Engineer: The surface this binder covers is a patch of loops, with part of a helix and the edge of a strand, on a small secreted protein from the fungal family Botryosphaeriaceae.

The target sequence is: MKFFSTAITTAVLGLFIASSAAAPAEALEARDDCVVNAKIISDWSEDGLRRYRIAFSTTKSGVDMKSAACTYWHQADPATNCASSSNNVACYHSTAEDSWVVDENEVAGPAGKSIVDCMVKNFITTFAGNTGCRAG

The starting minibinder is: DDEEDAEFRAEIDALIAAGATRADLIALKNQYYAQFKAYRDEYGEDSPEVDEVIRKLEIIIAAVLN

Predicted structure:
């Protein structure tokens, strides 16, 4: 919320010309009515680690969900900045979930969950920015 | 074990105070993750050796994600 005052600073009070009157085209171009999601949908124990299944989806048509799930999930800063070990990665389209999914192992316990939550958050932020969608 | 965890946490705090970066802490996590795999293979996933390494990993990962 921005306040504005007018008089003295007419030339100057760049005081808060609300950008709400900004070019309508700019506002329309910057935003779509679509949503992107990445969510942990299940987890189980494997080899002394905790295995997580993350499902990826979007309401935007034409998005390459295979690349999002199978390429970008593990190549971007999220994995590195989240201390991920990304053990035993599997990426595939799940008929049961009707979505692309990644299964991967992290350290057991709360730390592993925090790693995956960090990766999901960072991935959604990047994916929303790249597609112009809202995070789900 | 609470005393060992507190000592290890203090060691991590001291590394950070001495200038350790996030990348340094992630490298340290990778070292302990390799130790986890070695101990799991030697002593079994339910062993006290593995439990100890997992506690150390928790402390390091918490520091990275903080």
């Amino acid at each position: 919320m921005k306040f504005f005052s007018t008089a003295i600073t007419t030339a100057v009070l760049g005081l808060f010309i609300a950008s709400s009157a900004a070019a309508p085209a700019e506002a329309l171009e910057a935003r779509d009515d679509c949503v992107v999601n990445a969510k942990i949908i299940s987890d189980w124990s494997e080899d002394g680690l905790r295995r997580y299944r993350i499902a990826f989806s979007t309401t935007k048509s034409g998005v390459d969900m295979k690349s999002a799930a199978c390429t970008y999930w593990h190549q971007a800063d999220p994995a590195t900045n989240c201390a991920s070990s990304s053990n035993n990665v599997a990426c595939y389209h799940s008929t049961a979930e009707d979505s692309w999914v990644v299964d991967e192992n992290e350290v057991a316990g709360p730390a592993g969950k925090s790693i995956v939550d960090c990766m999901v958050k960072n991935f959604i932020t990047t994916f929303a920015g790249n597609t112009g969608c809202r995070a789900g | 074990d609470d005393e060992e965890d507190a000592e290890f946490r203090a060691e991590i705090d001291a590394l950070i105070a001495a200038g350790a970066t996030r990348a340094d802490l992630i490298a340290l996590k990778n070292q302990y993750y390799a130790q986890f795999k070695a101990y799991r293979d030697e002593y079994g996933e339910d062993s006290p050796e593995v439990d100890e390494v997992i506690r150390k990993l928790e402390i390091i990962i918490a520091a990275v994600l903080n």

Analyst: Every structure and verdict on binding here is computed, not measured. The binder faces the target with its second and third helices and the loop between them. Each trial makes replacements in the working design, the best so far.

Engineer: The first trial changes lysine 29 to glutamate and glutamate 45 to tyrosine. Lys29, in helix two, hydrogen-bonds to target Ser85 and the Ala83 backbone; Glu45, in the loop, to the target's Gly48 backbone. Would predicted binding get stronger?

Analyst: No, it would weaken sharply, leaving no reliable pose. Glutamate cannot donate hydrogen bonds as lysine does, a plausible cause, though Tyr45 may contribute.

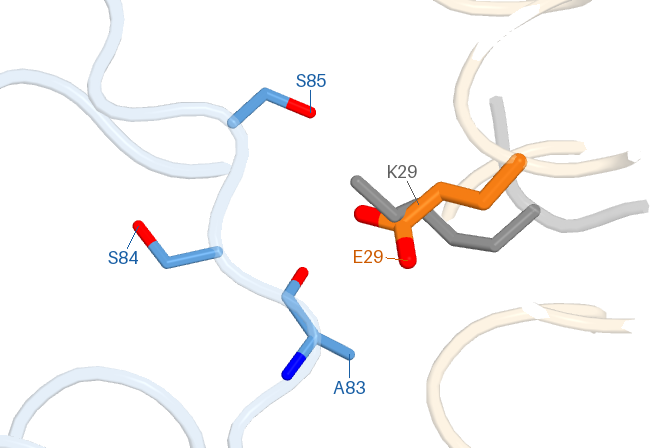
Lysine 29 to glutamate beside target Ala83, Ser84 and Ser85, with the old side chain gray, the new orange and target residues blue. The close-ups each come from a single predicted structure, whose polar contacts are dashed; the text counts only contacts that most of the models share.

Engineer: Next come tyrosine 33 to leucine and glutamate 58 to asparagine. Tyr33, in helix two, rests on target Ser85; Glu58, in helix three, on target Ala111. Is the binder improved?

Analyst: It appears so in the predictions, and this becomes the working design. Asn58 hydrogen-bonds to the backbone of target Ala108 and Ala111, while Leu33 only grazes Ser85 and binder Lys29 loses its bond there. A neutral amide suiting exposed backbone probably explains the gain.

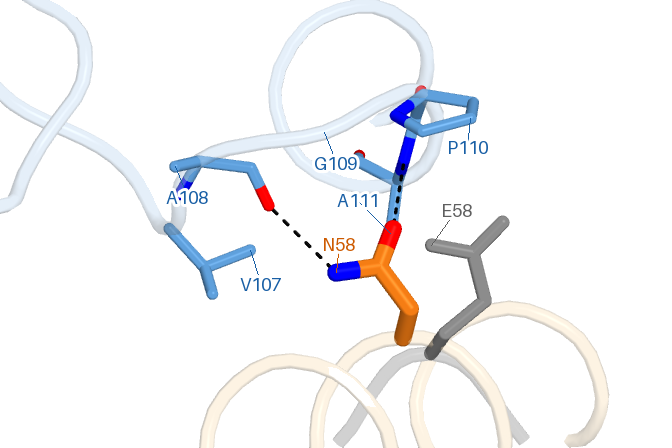
Glutamate 58 to asparagine beside target Val107 through Ala111.

Engineer: Take phenylalanine 36 to alanine and arginine 40 to histidine, both in helix two. Phe36 covers target Gly48 and Leu49; Arg40 hydrogen-bonds to the target's Asp47 backbone. Can this be regarded as beneficial?

Analyst: No, it is predicted to be highly detrimental. Ala36 makes no lasting contact, and His40 touches Asp47 without the bond. Both are probably too short.

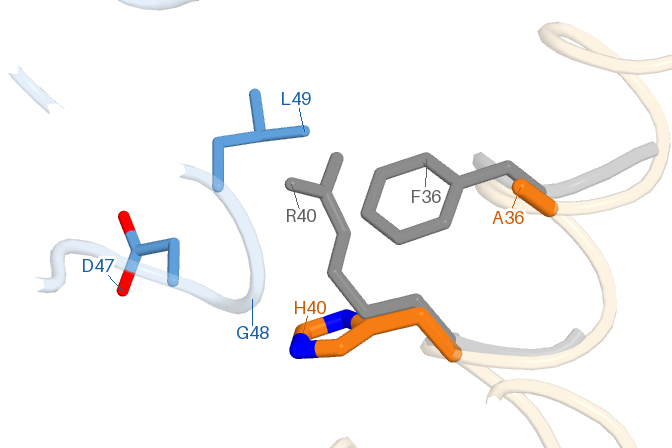
Arginine 40 to histidine and phenylalanine 36 to alanine near target Asp47, Gly48 and Leu49.

Engineer: With those same contacts in play, does changing phenylalanine 36 to glutamine and arginine 40 to tyrosine impair binding?

Analyst: Yes, modelled binding is impaired. Gln36 bonds to the target's Gly48 backbone and Tyr40 lies against Asp47 and Gly48, but these apparently cannot replace the nonpolar cover over Leu49 and the arginine's bond.

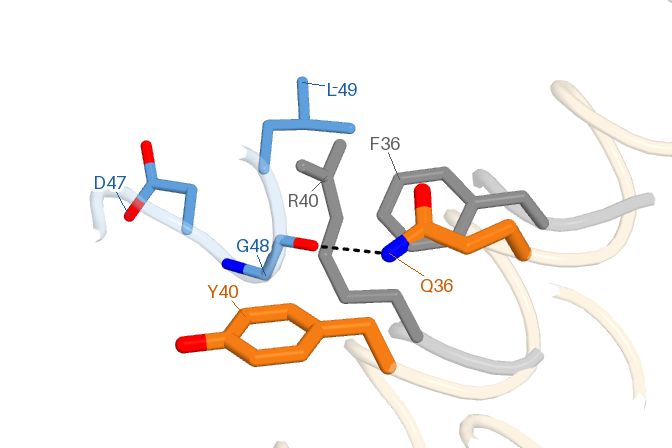
Phenylalanine 36 to glutamine and arginine 40 to tyrosine near target Asp47, Gly48 and Leu49.

Engineer: Assume isoleucine 26 to glutamate and arginine 40 to valine. Ile26, in helix two, touches target Asn81, and Arg40 holds target Asp47. Is binding predicted to drop?

Analyst: Yes, it is predicted to drop. Glu26 gains a hydrogen bond to Asn81, but Val40 falls out of steady contact, which may outweigh that gain.

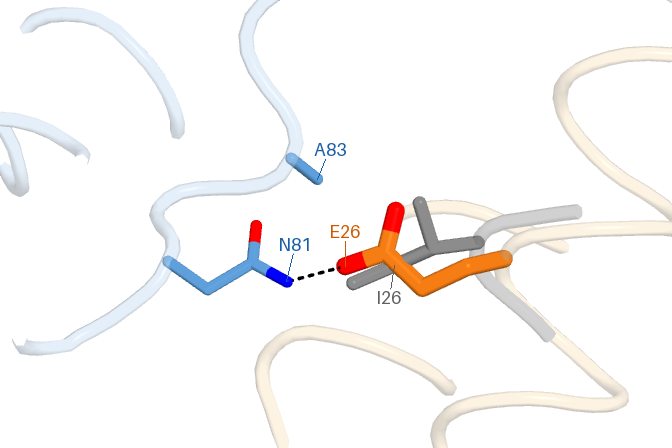
Isoleucine 26 to glutamate near target Asn81 and Ala83.

Engineer: In helix three, consider asparagine 58 to arginine and isoleucine 61 to asparagine. Asn58 has its backbone bonds, and Ile61 sits against target Val107, Ala111 and Ile115. Would that be a step backward?

Analyst: Yes, predicted binding worsens greatly, and the pose shifts. Arg58 keeps only the bond to Ala108. Asn61 bonds to target Glu106 but leaves Val107 and Ala111, suggesting that a polar side chain suits this hydrophobic patch poorly.

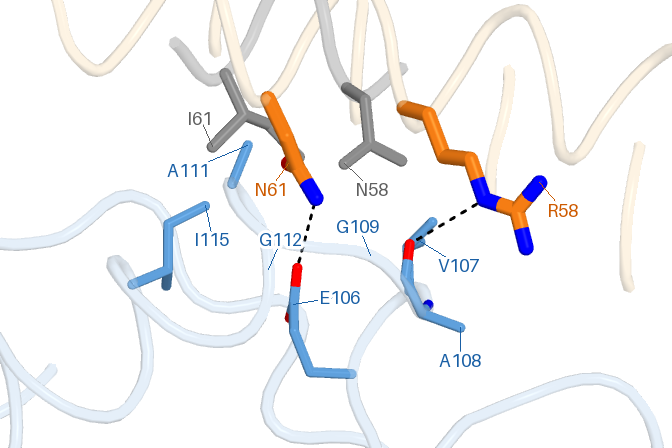
Isoleucine 61 to asparagine and asparagine 58 to arginine near target Glu106, Val107, Ala108, Ala111 and Ile115.

Engineer: What about glutamate 45 to arginine and valine 64 to alanine? Glu45 bonds to target Gly48 but sits near the like-charged Asp47; Val64, in helix three, touches target Ala83. Would binding strengthen?

Analyst: No, it is expected to weaken severely, and the model finds no dependable arrangement. Arginine should complement Asp47, so charge alone does not explain this. Its bulk or the lost valine packing could be responsible.

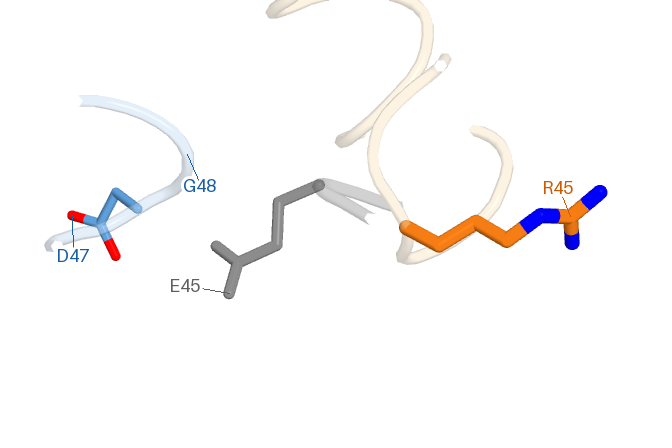
Glutamate 45 to arginine, overlaid on the earlier pose, near target Asp47 and Gly48.

Engineer: Now leucine 33 to tyrosine and isoleucine 54 to valine. Leu33 grazes target Ser85, and Ile54, in helix three, rests on target Ala108. Does this improve the binder?

Analyst: The predictions say so, and both replacements enter the working design. Tyr33 settles against Ser85, binder Lys29 regains its bond there, and Val54 still meets Ala108. The restored ring may support that loop contact, although neither replacement is tested alone.

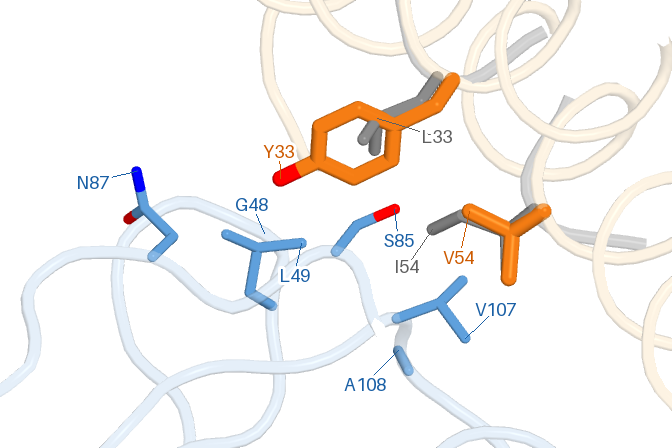
Isoleucine 54 to valine and leucine 33 to tyrosine near target Leu49, Ser85, Val107 and Ala108.

Engineer: Another trial pairs isoleucine 26 to methionine with lysine 29 to aspartate. Ile26 now touches target Ala83, while Lys29 bonds to Ser85 and the backbone of Ala83 and Ser84. Is that beneficial?

Analyst: No, it is very detrimental in the model, with no credible pose. An acid at 29 again accompanies a collapse, plausibly because it repels the backbone oxygens lysine engages.

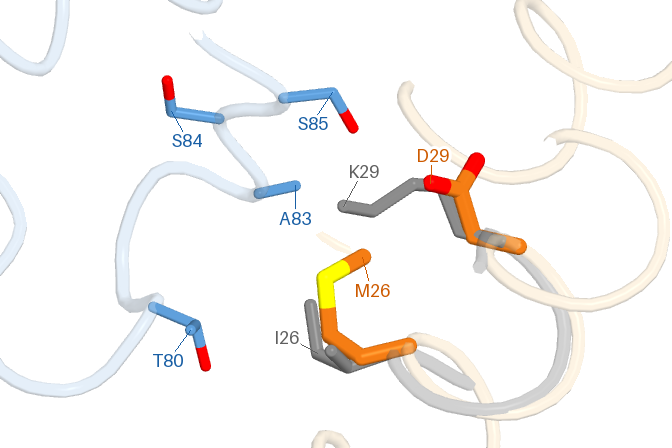
Lysine 29 to aspartate and isoleucine 26 to methionine, overlaid on the earlier pose, near target Thr80 and Ala83 through Ser85.

Engineer: Do lysine 29 to methionine and arginine 40 to valine impair binding? The old residues bond to the target loops at Ala83 and Asp47, respectively.

Analyst: Yes, computed binding suffers. Met29 still lies against Ala83 but makes no hydrogen bonds, and Val40 has no steady partner. Lysine's shape without its amine seems insufficient, though the arginine's loss confounds that reading.

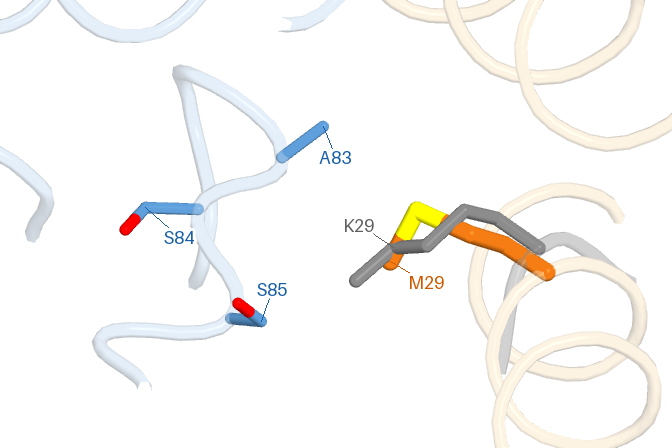
Lysine 29 to methionine beside target Ala83, Ser84 and Ser85.

Engineer: Suppose tyrosine 33 to asparagine and leucine 65 to isoleucine. Tyr33 rests on target Ser85; Leu65, ending helix three, meets target Cys82, Ser114 and Ile115. Is a drop expected?

Analyst: Yes, a drop is expected. Ile65 keeps the same partners, whereas Asn33 hardly reaches Ser85. The missing ring is the visible loss, but isoleucine's different branching could also matter.

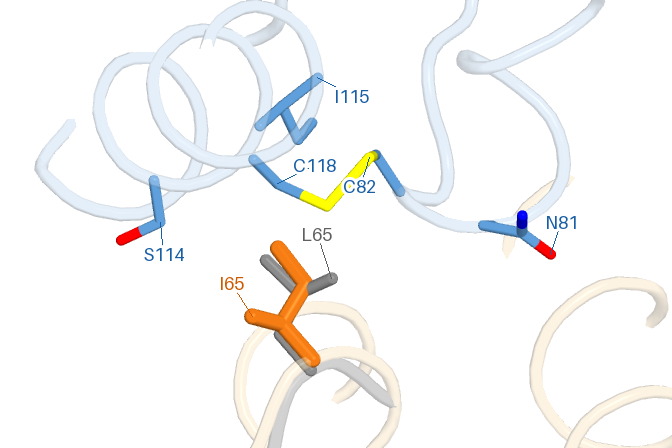
Leucine 65 to isoleucine near target Cys82, Ser114, Ile115 and Cys118.

Engineer: Would phenylalanine 36 to leucine and asparagine 58 to aspartate set the binder back? Phe36 covers target Gly48 and Leu49, and Asn58 bonds to target Ala108 and Ala111.

Analyst: Yes, predicted binding is far worse, with no trustworthy pose. Aspartate has asparagine's shape but lacks its hydrogen-bond donor, and leucine offers less surface than the ring. Either could be the cause.

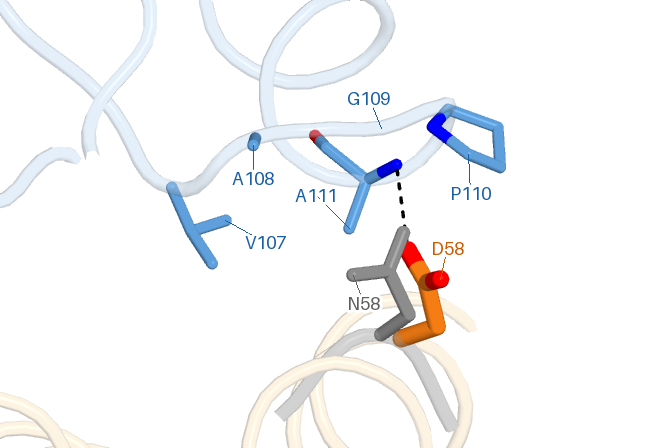
Asparagine 58 to aspartate beside target Val107 through Ala111.

Engineer: If the binder carried glutamate 45 to aspartate and valine 54 to leucine, would it bind more strongly? Glu45 touches target Asp47 and Gly48; Val54 touches target Ala108.

Analyst: No, it would weaken, by prediction. Asp45 keeps the Gly48 backbone bond but leaves Asp47, and Leu54 only brushes target Val107 and Ala108. Position 54 may prefer branching close to the backbone, as in valine and isoleucine.

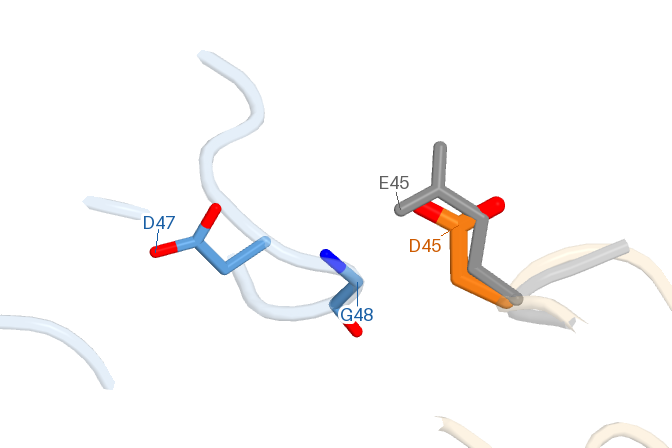
Glutamate 45 to aspartate, with the old binder overlaid on the new pose, near target Asp47 and Gly48.

Engineer: Is the binder improved by tyrosine 33 to phenylalanine and glutamate 45 to isoleucine? Tyr33 lies on target Ser85, and Glu45 bonds to target Gly48.

Analyst: It appears not; predicted binding hardly changes, and the working design stays. Phe33 touches Ser85 and adds target Leu49, though binder Lys29 loses its Ser85 bond. Ile45 rests on Gly48 with neither the bond nor the repulsion from Asp47. Gains and losses may cancel.

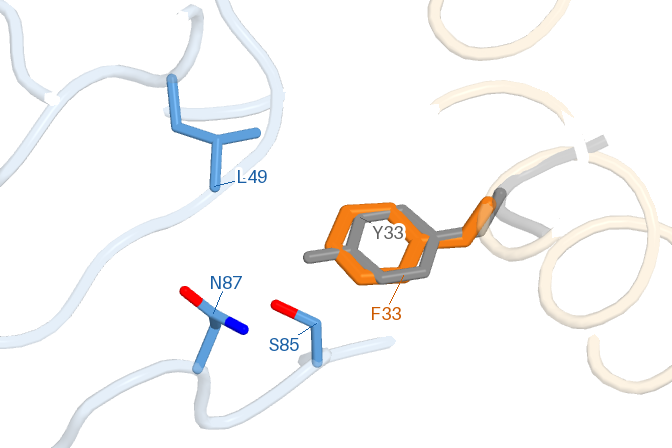
Tyrosine 33 to phenylalanine near target Leu49, Ser85 and Asn87.

Engineer: Consider lysine 29 to phenylalanine and leucine 65 to valine. Lys29 bonds to target Ala83 through Ser85, and Leu65 meets target Cys82, Ser114 and Ile115. Is engagement helped?

Analyst: No, the modelled effect is severely detrimental, and the placement becomes uncertain. Phenylalanine cannot supply lysine's hydrogen bonds, and valine probably falls short of leucine's partners.

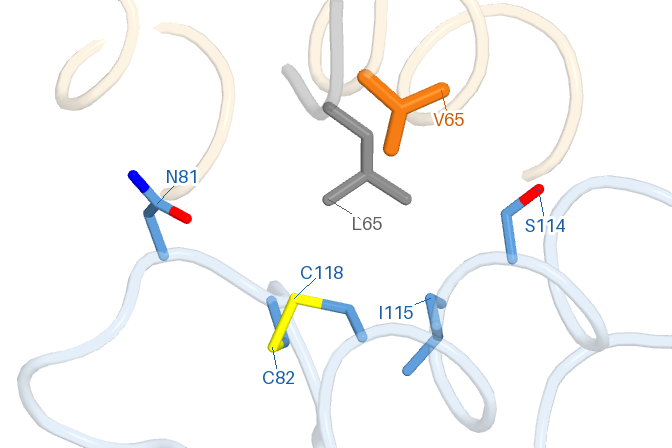
Leucine 65 to valine near target Cys82, Ser114, Ile115 and Cys118.

Engineer: Do asparagine 30 to isoleucine and asparagine 58 to proline impair binding? Asn30, in helix two, skims target Ser85, while Asn58 bonds to the target backbone at Ala108 and Ala111.

Analyst: Yes, predicted binding is badly impaired, with no convincing pose. Proline is the likelier cause, since it removes those bonds and tends to disrupt helices.

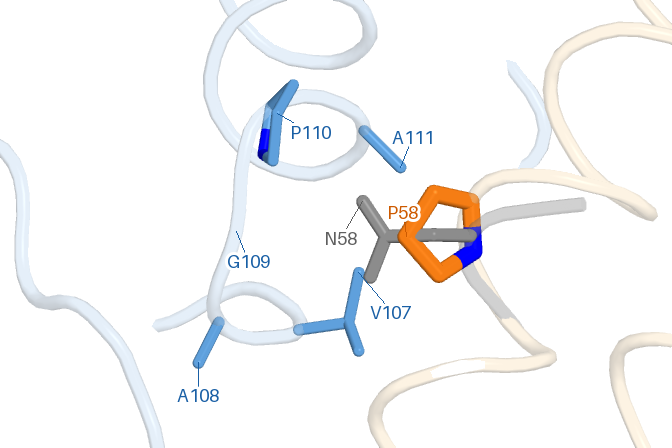
Asparagine 58 to proline, overlaid on the earlier pose, beside target Val107 through Ala111.

Engineer: Assume leucine 57 to tyrosine and leucine 65 to glycine. Leu57, in helix three, touches target Val107; Leu65 meets target Cys82, Ser114 and Ile115. Does predicted binding fall?

Analyst: Yes, steeply, and no reliable complex emerges. Glycine leaves no side chain to pack, and tyrosine may crowd Val107.

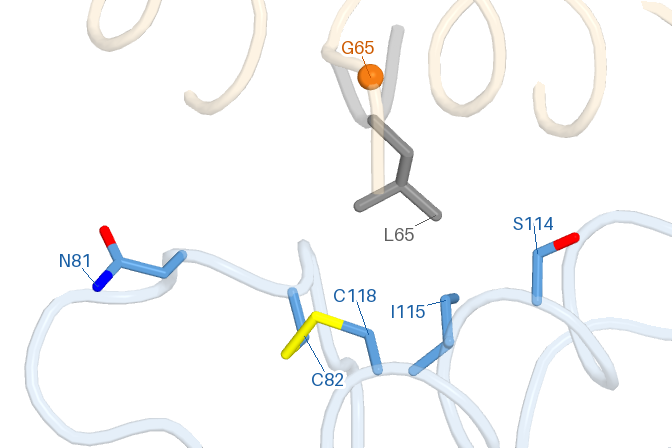
Leucine 65 to glycine, overlaid on the earlier pose, near target Cys82, Ser114, Ile115 and Cys118.

Engineer: Would valine 54 to isoleucine and isoleucine 61 to leucine be a step backward? Val54 touches target Ala108, and Ile61 touches target Val107, Ala111 and Ile115.

Analyst: No, the prediction is more like standing still, so neither is carried forward. Ile54 keeps Ala108, and Leu61 keeps Ala111 and Ile115. Some packing disappears, including that on Val107, but similar hydrophobic shapes seem tolerated here.

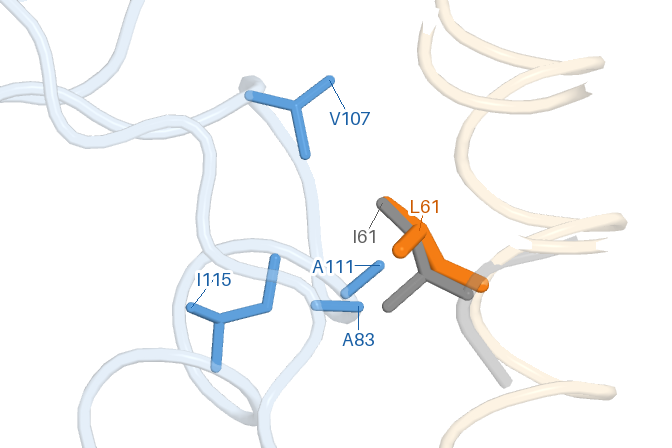
Isoleucine 61 to leucine near target Ala83, Val107, Ala111 and Ile115.

Engineer: Which design comes out best?

Analyst: The one carrying isoleucine 54 to valine and glutamate 58 to asparagine, with Tyr33 restored. It is predicted to bind far better than the start, with a confidently modelled interface.

Its sequence is: DDEEDAEFRAEIDALIAAGATRADLIALKNQYYAQFKAYRDEYGEDSPEVDEVVRKLNIIIAAVLN

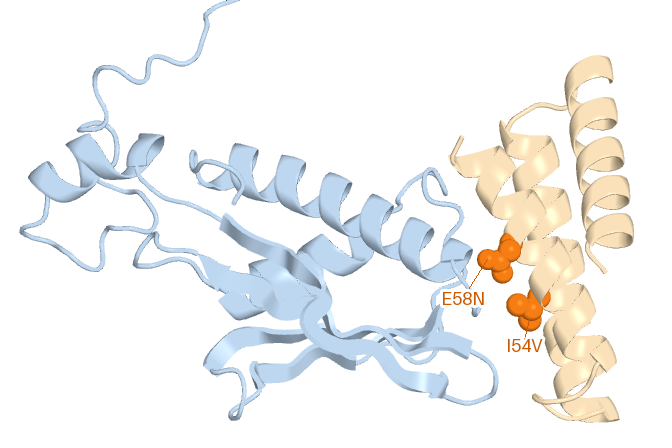
The final complex, with the target pale blue, the binder pale orange and side chains differing from the start as orange spheres.

Engineer: So what does this target want from a binder?

Analyst: The predictions favor hydrogen-bond donors facing its exposed loop backbone: Lys29 for target Ala83 through Ser85, Arg40 for target Asp47, and Asn58 for target Ala108 and Ala111. They favor aromatic rings at binder positions 33 and 36, over target Ser85 and Leu49. Along helix three, they favor valine or isoleucine at 54, isoleucine or leucine at 61, and keeping Leu57, Val64 and Leu65 against the target's largely nonpolar surface.

They disfavor acids at 29 or 58, proline at 58, a polar residue at 61, and shorter side chains at 36, 40 or 65. Because the replacements come in pairs, each preference remains an inference.